The target was a DUF1573 domain-containing protein from Chitinophagaceae.

Target sequence: MKKLLLSVTAIAFSALLFAQKTVADIAKFDTETINQGNLKLNEAKEVRFIVTNISKEPLLIEEAKPGCGCTLGDYTKAPIAPGSTGFISAKFNAATVGHFDKHISVKFAGVDELKSISITGDVLSAEDYDKWAATNDAKKKSDTPSKSVNSTKSKTALKN

Starting minibinder: GFDVEEFFRKYPGYPPKGQRLLRYLVRNGYSLEEIARLMRRYMKPEEAEEVIRRLREEARRLAQ

Here is the predicted structure of the unmutated complex.
């Protein structure tokens, strides 16, 4: 009885999986969250997410919808071959001082699940930003920012 | 063989997403049945069936 139930359940579950692929089955992002660090009020900064097609079929980005305050930059429109990469870029407008965590919903063709990727950071007033930058103005000597994920990093870890 | 650019010249109103997908599939040597399956999965039903029907007509013509 239990073994039969498990077998029937397994068959049905397998059929559902084939009919309802998930994003994790077909796509892998280098990172799903990009921390931009400190931004100056009203100075947007573009970021780029890299996605790899980990399936055996073409991966097609159907749509990317940024949340409020983000503007979609561009994304790979052509099918992405198995093993190859595509991109999605966006900007956060930095229109309000404070911490932000903004999401972009990505629709891949052939998959009903939406993938959420995000941009985080802190917007400083122009005065606070300039003060912060001056304090860390060795420009790049700023603490080799373990805080900055994407950048140059600090990125950096690679450097020396 | 099948010439995808000639195909779209005959049917110029097909959505750009579908055109990019078909060019990719033809360029990468997908069979007609694989193309039909992927077009149905990735495109709206009416868009997929339109192009599949025309592809099958072309295949029949080329076979004769």
């Amino acid at each position: 009885m239990k073994k039969l139930l498990l077998s029937v359940t397994a068959i049905a579950f397998s059929a559902l999986l084939f009919a309802q692929k998930t994003v994790a089955d077909i796509a892998k992002f280098d990172t799903e969250t990009i921390n931009q660090g400190n931004l100056k009020l009203n100075e947007a900064k573009e970021v780029r997410f890299i996605v790899t097609n980990i399936s055996k079929e073409p991966l097609l980005i159907e749509e990317a919808k940024p949340g409020c305050g983000c503007t979609l930059g561009d994304y790979t429109k052509a099918p992405i071959a198995p093993g190859s990469t595509g991109f999605i870029s966006a900007k956060f407008n930095a229109a309000t001082v404070g911490h932000f965590d903004k999401h972009i919903s990505v629709k891949f063709a052939g998959v009903d699940e939406l993938k959420s990727i995000s941009i985080t950071g802190d917007v400083l007033s122009a005065e606070d930003y300039d003060k912060w930058a001056a304090t860390n103005d060795a420009k790049k000597k700023s603490d080799t920012p373990s805080k900055s994920v994407n950048s140059t990093k600090s990125k950096t870890a690679l450097k020396n | 063989g099948f010439d995808v650019e000639e195909f779209f010249r005959k049917y110029p109103g097909y959505p750009p997403k579908g055109q990019r997908l078909l060019r990719y599939l033809v360029r990468n040597g997908y069979s007609l049945e694989e193309i039909a399956r992927l077009m149905r999965r990735y495109m709206k039903p009416e868009e997929a069936e339109e192009v599949i029907r025309r592809l099958r007509e072309e295949a029949r013509r080329l076979a004769q």

Nothing here was measured; every structure and every effect on binding was predicted.

## Variant 1: positions 38 and 42

Two mutations were made in binder helix 3, Leu38 to Arg and Tyr42 to Gly. Leu38 had grazed target Glu57 and Pro58, while Tyr42 had hydrogen-bonded to the target's Pro58 backbone and rested against Ala109 and Gly110. Modelled with the target, the variant seemed a far weaker binder than the starting design, which remained the baseline. No reliable pose emerged, perhaps because a charge had replaced a nonpolar side chain, the ring was gone, or both.

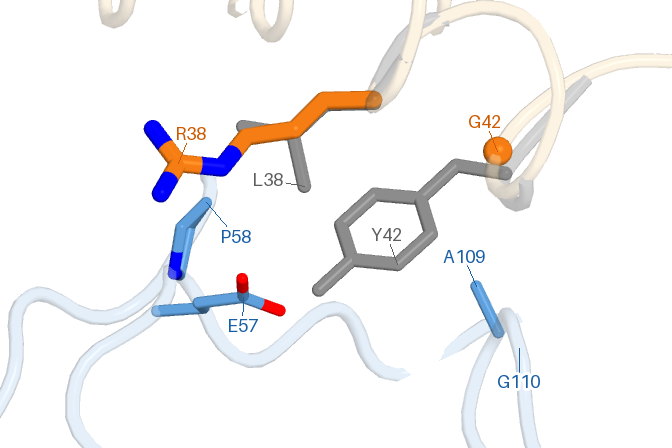
Leu38 to Arg and Tyr42 to Gly laid onto the baseline pose, with old side chains gray, new ones orange, and target Glu57, Pro58, Ala109 and Gly110 blue. Each close-up shows one of several predicted models, with close polar atoms joined by dashes; the discussion ignores those that don't recur across predictions.

## Variant 2: position 19

Gln19 to Glu changed a residue of binder helix 2 with no lasting target contact. Relative to the baseline, predicted binding deteriorated sharply. The binder could not be placed with confidence, and the contacts offered no explanation.

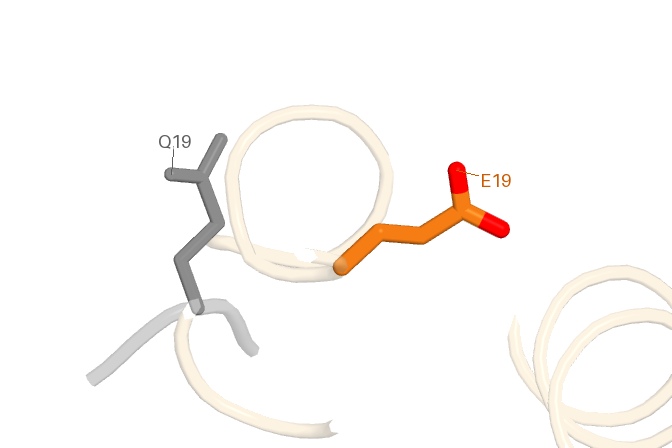
Gln19 to Glu laid onto the baseline pose, with no target residue nearby.

## Variant 3: position 25

Leu25 to Val shortened a binder side chain in helix 2 that had brushed target Pro58. With valine, predicted binding weakened greatly. The pose became uncertain; possibly the smaller, beta-branched residue supported the helix less well.

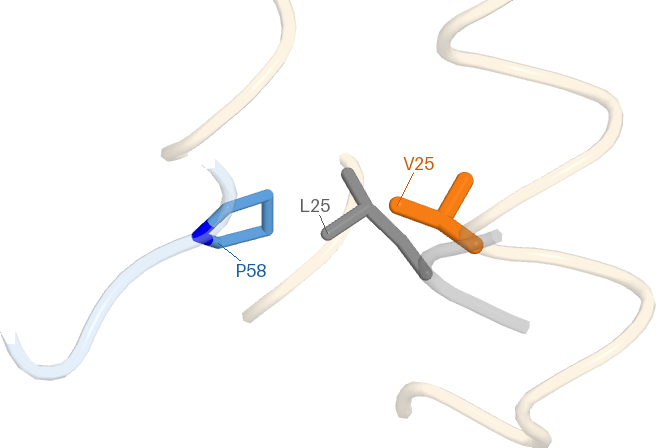
Leu25 to Val beside target Pro58.

## Variant 4: positions 25 and 42

The binder received Leu25 to Tyr and Tyr42 to Ile. Both old residues had met target Pro58, and Tyr42 also target Ala109 and Gly110. As for this pair, the binder ended up binding far worse in the prediction, with no settled pose. Isoleucine lacked a hydroxyl for the hydrogen bond, though crowding at position 25 might also have mattered.

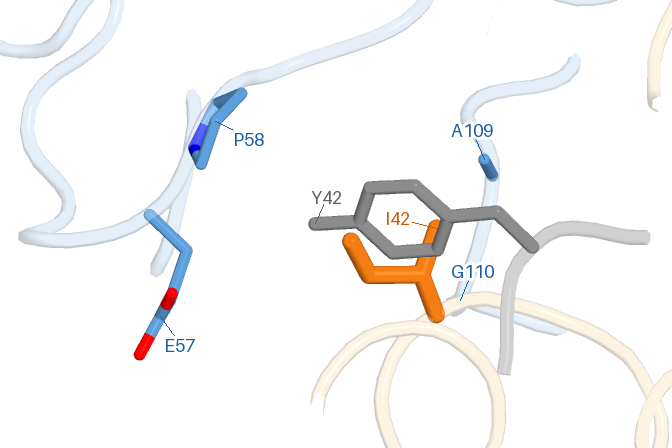
Tyr42 to Ile with target Glu57, Pro58, Ala109 and Gly110.

## Variant 5: position 41

Arg41 to Tyr altered binder helix 3. The arginine had formed a salt bridge with target Glu57 and touched target Gly110 and the similarly charged Lys21. Predicted affinity afterwards stood below the baseline's. Tyr41 hydrogen-bonded to target Lys21 and still touched Gly110, but the salt bridge vanished, as did binder Tyr42's contact with Gly110. These losses probably outweighed any relief from repulsion.

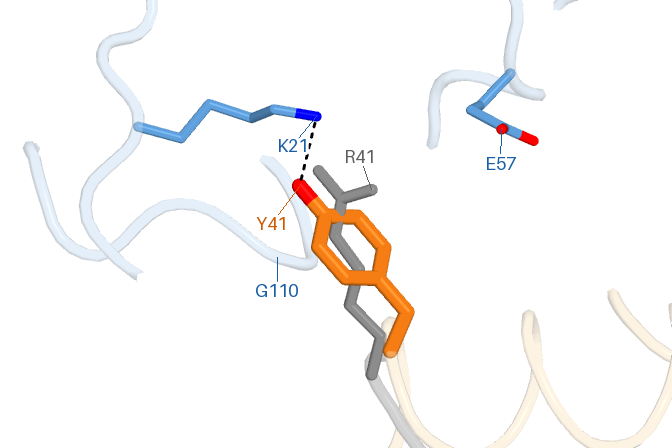
Arg41 to Tyr among target Lys21, Glu57 and Gly110.

## Variant 6: positions 24 and 42

Tyr24 to Ala and Tyr42 to Glu replaced two binder rings. Tyr24, in helix 2, had lain against target Pro58, Pro79 and Ala81; Tyr42 had met target Pro58, Ala109 and Gly110. With both mutations in place, the target was predicted to be engaged far worse than by the baseline. No dependable pose remained, plausibly because so much packing surface was gone.

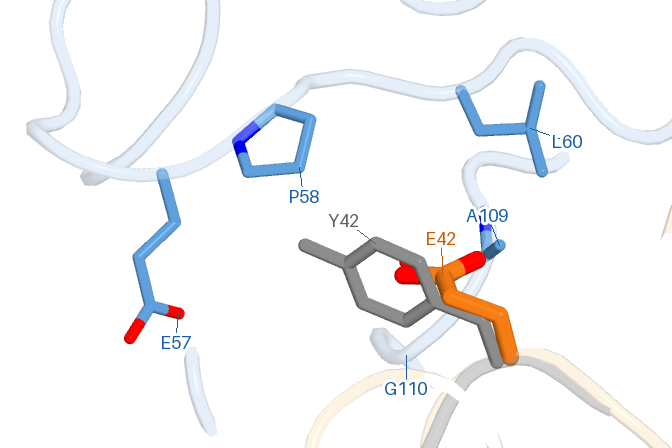
Tyr42 to Glu laid onto the baseline pose, near target Glu57, Pro58, Leu60, Ala109 and Gly110.

## Variant 7: position 17

Lys17 to Leu changed a residue of binder helix 2 that had leaned on target Leu60 and formed a salt bridge with Glu62. In the modelled complex, this variant appeared a stronger binder, and it became the baseline. Leu17 packed against both target residues, suggesting that nonpolar contact was worth more here than a charge pair on a flexible side chain.

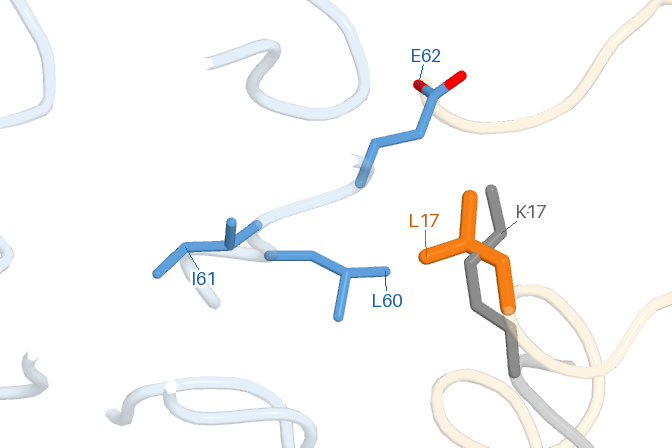
Lys17 to Leu beside target Leu60, Ile61 and Glu62.

## Variant 8: positions 4, 17 and 24

The binder took Val4 to Leu, Leu17 to Phe and Tyr24 to Phe. Val4, in helix 1, had no regular target contact; Leu17 had touched target Leu60 and Glu62, and Tyr24 target Pro58 and Pro79. Against the baseline, computed binding deteriorated greatly. Leu4 stayed off the interface, both rings kept the old contacts, and Phe24 also reached target Ala81, so the contacts did not explain the drop.

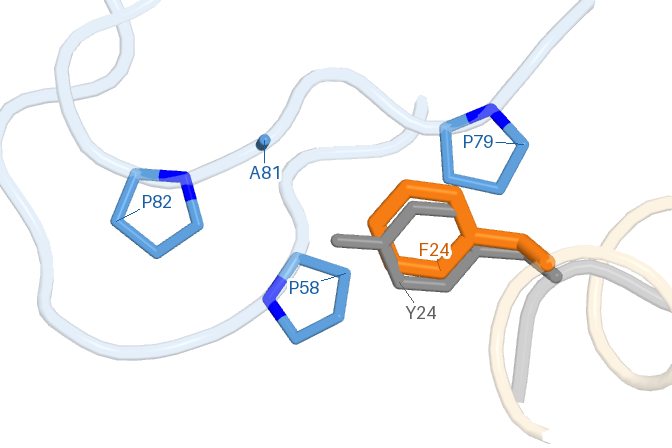
Tyr24 to Phe with target Pro58, Pro79, Ala81 and Pro82.

## Variant 9: position 38

Leu38 to Ala trimmed a binder residue that had only skimmed target Glu57. With alanine, modelled binding weakened severely, and no clear pose was found. Given so light a contact, leucine might have served mainly to brace the binder's own helices.

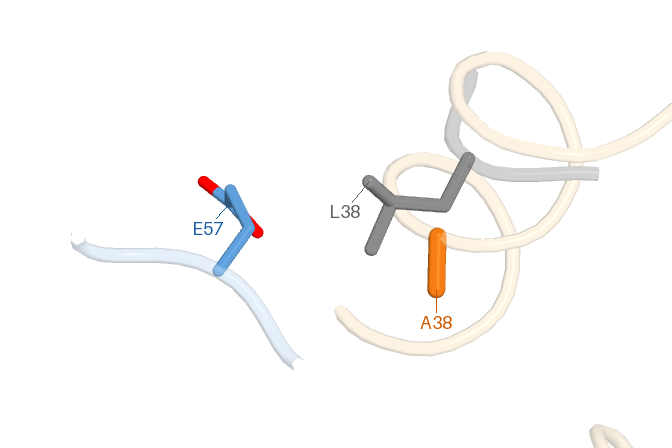
Leu38 to Ala beside target Glu57.

## Variant 10: positions 21, 24 and 58

Leu21 to Asn and Tyr24 to Phe in binder helix 2 came with Glu58 to Lys in helix 4. Leu21 had rested on target Leu60, Tyr24 on target Pro58 and Pro79, and binder Glu58 had no steady partner on the target. The binder ended up with far worse predicted binding and no definite pose. Polar asparagine might have suited target Leu60 poorly, but its effect was not isolated.

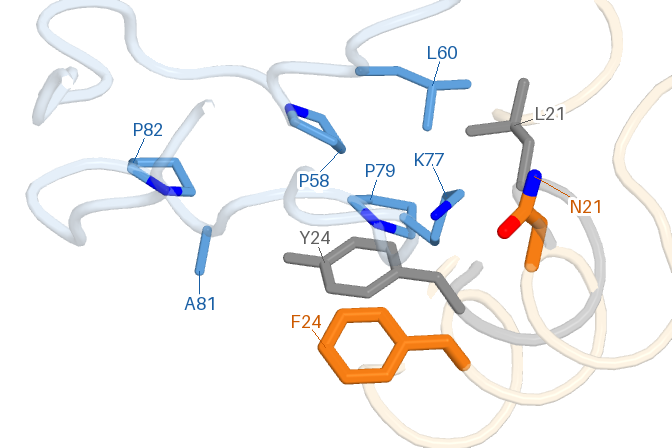
Leu21 to Asn and Tyr24 to Phe laid onto the baseline pose, near target Pro58, Leu60, Pro79 and Ala81.

## Variant 11: positions 14, 18 and 19

Tyr14 to Leu, in a binder loop, joined Gly18 to Ala and Gln19 to Glu in helix 2. None of the old residues had consistently touched the target. Predicted affinity stood above the baseline's, and all three were carried forward. The new residues made no steady contact either, but binder Arg20 gained a hydrogen bond to the backbone of target Ile61. Alanine might have steadied the helix, though no single mutation could be credited. Glu19 had fared badly alone, so its effect apparently depended on context.

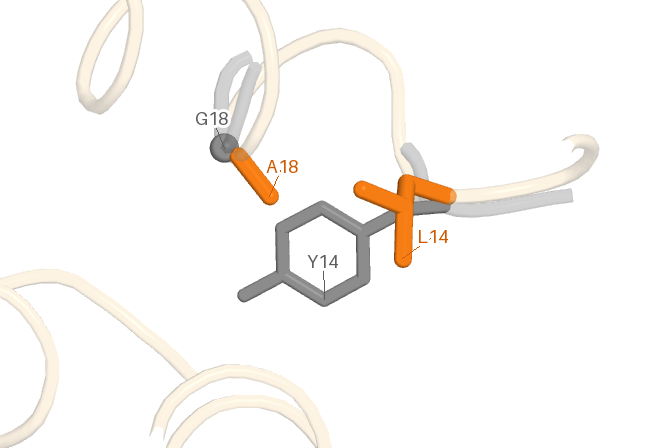
Tyr14 to Leu and Gly18 to Ala, with no target residue nearby.

## Variant 12: positions 21, 37 and 42

The binder mutations were Leu21 to Gln, Arg37 to Lys and Tyr42 to Ile. Leu21 had touched target Leu60, Arg37 in helix 3 had formed a salt bridge with target Glu57, and Tyr42 had met target Pro58 and Ala109. With these in place, modelled engagement was far poorer than the baseline's. The pose was unresolved, perhaps because three contact points changed at once.

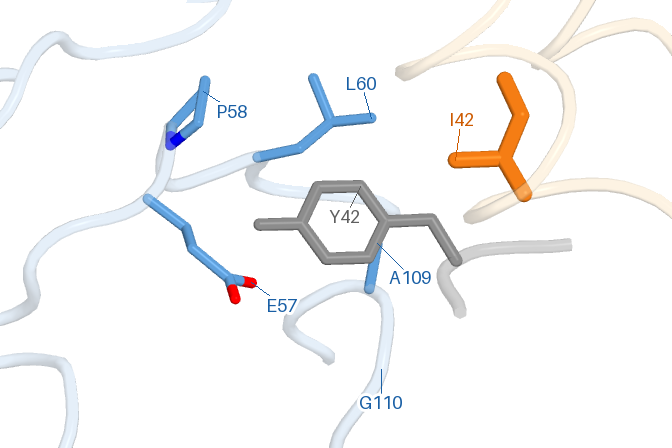
Tyr42 to Ile with target Glu57, Pro58, Leu60, Ala109 and Gly110.

## Variant 13: position 16

Pro16 to Glu changed a residue early in binder helix 2 that had no persistent target contact. Modelled in complex, the variant looked a much weaker binder. It had no trustworthy pose, a result the contacts left unexplained.

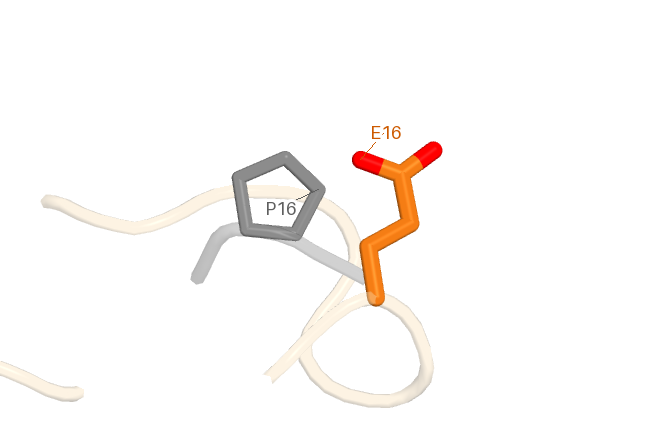
Pro16 to Glu laid onto the baseline pose, with no target residue nearby.

## Variant 14: position 10

Lys10 to Arg altered binder helix 1 at a site without steady target contact. Relative to the baseline, predicted binding persisted about unchanged, and the mutation was not kept. Arg10 also stayed off the interface and preserved the charge, which probably explained the tie.

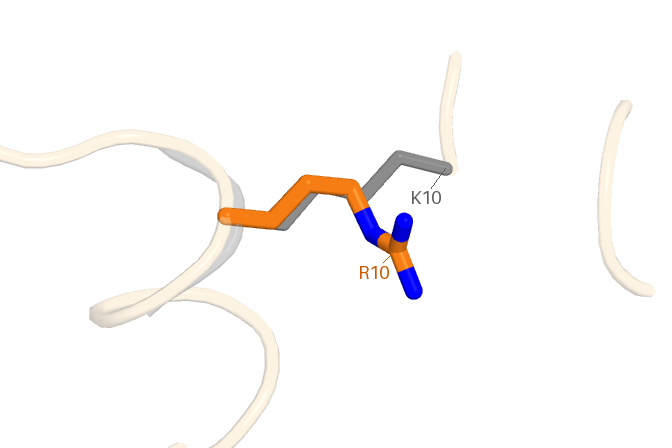
Lys10 to Arg, with no target residue close enough to draw.

## Variant 15: positions 16 and 27

Pro16 to Glu was paired with Arg27 to Glu, also in binder helix 2; neither old residue had regularly touched the target. With this pair, predicted binding improved, giving a new baseline. Neither glutamate made a lasting target contact. Comparison with variant 13 showed that Arg27 to Glu made the difference when Glu16 was present, conceivably because a more negative binder suited this lysine-rich target.

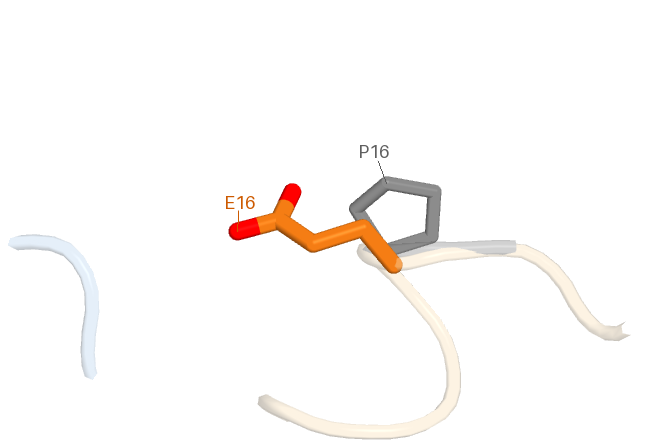
Pro16 to Glu, with no target residue close enough to draw.

## Variant 16: position 24

Tyr24 to Leu replaced the binder ring that had covered target Pro58, Pro79 and Ala81. As for leucine, the binder ended up with far worse computed binding. No firm pose emerged; a branched side chain likely could not match a flat aromatic face against the prolines.

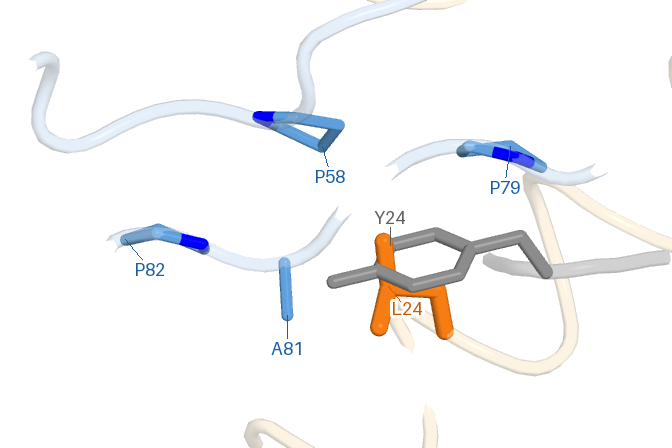
Tyr24 to Leu with target Pro58, Pro79, Ala81 and Pro82.

## Variant 17: positions 25 and 38

Leu25 to Phe and Leu38 to Ile changed binder residues that had grazed target Pro58 and Glu57, respectively. Expected affinity stood below the baseline's. Both new residues brushed target Pro58, while binder Tyr42 lost a contact with target Leu60. The altered shapes might have shifted the packing between the helices.

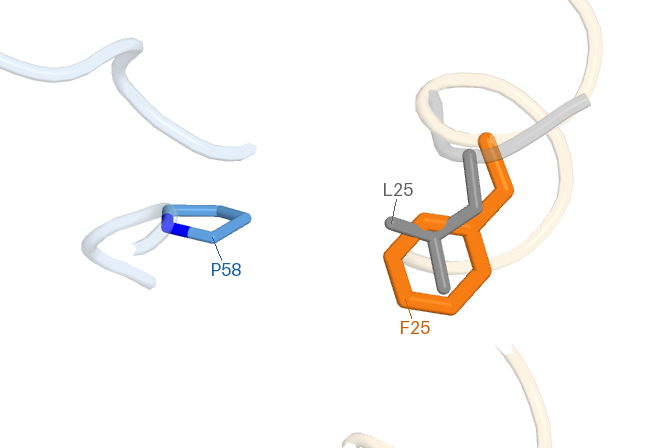
Leu25 to Phe beside target Pro58.

## Variant 18: position 24

Tyr24 to Val put a small side chain where the binder's ring had met target Pro58, Pro79 and Ala81. With valine in place, predicted engagement was far worse than the baseline's. The pose was again uncertain, probably because valine could not span this patch.

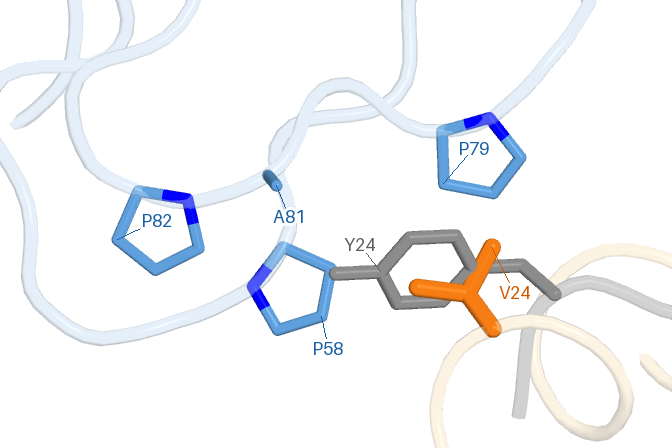
Tyr24 to Val with target Pro58, Pro79, Ala81 and Pro82.

## What the predictions favored

The best design was variant 15, predicted to bind far better than the start. It carried Tyr14 to Leu, Pro16 to Glu, Lys17 to Leu, Gly18 to Ala, Gln19 to Glu and Arg27 to Glu.

Final sequence: GFDVEEFFRKYPGLPELAERLLRYLVENGYSLEEIARLMRRYMKPEEAEEVIRRLREEARRLAQ

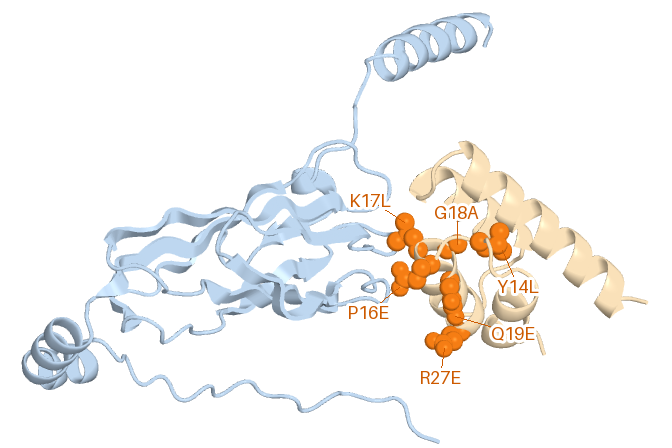
The final complex, with the target pale blue, the binder pale orange and side chains differing from the start as orange spheres.

On binder helix 2, the predictions favored leucines at 17 and 21 against target Leu60, and tyrosine at 24 over target Pro58, Pro79 and Ala81. Binder Arg20, never varied, hydrogen-bonded to the target backbone at Ile61, Glu62 and Lys77. On helix 3, they favored arginines at 37 and 41 paired with target Glu57, and tyrosine at 42 hydrogen-bonding to the target's Pro58 backbone and packing against Pro58, Leu60 and Ala109. Positions 21, 37 and 42 changed only alongside others, so their individual needs were less certain.

The predictions disfavored removing either interface tyrosine, making position 21 polar, or reshaping binder Leu25 and Leu38 despite their light contacts. Away from the interface, glutamates at 16 and 19 were favored only in combination with other mutations, and disfavored when introduced alone.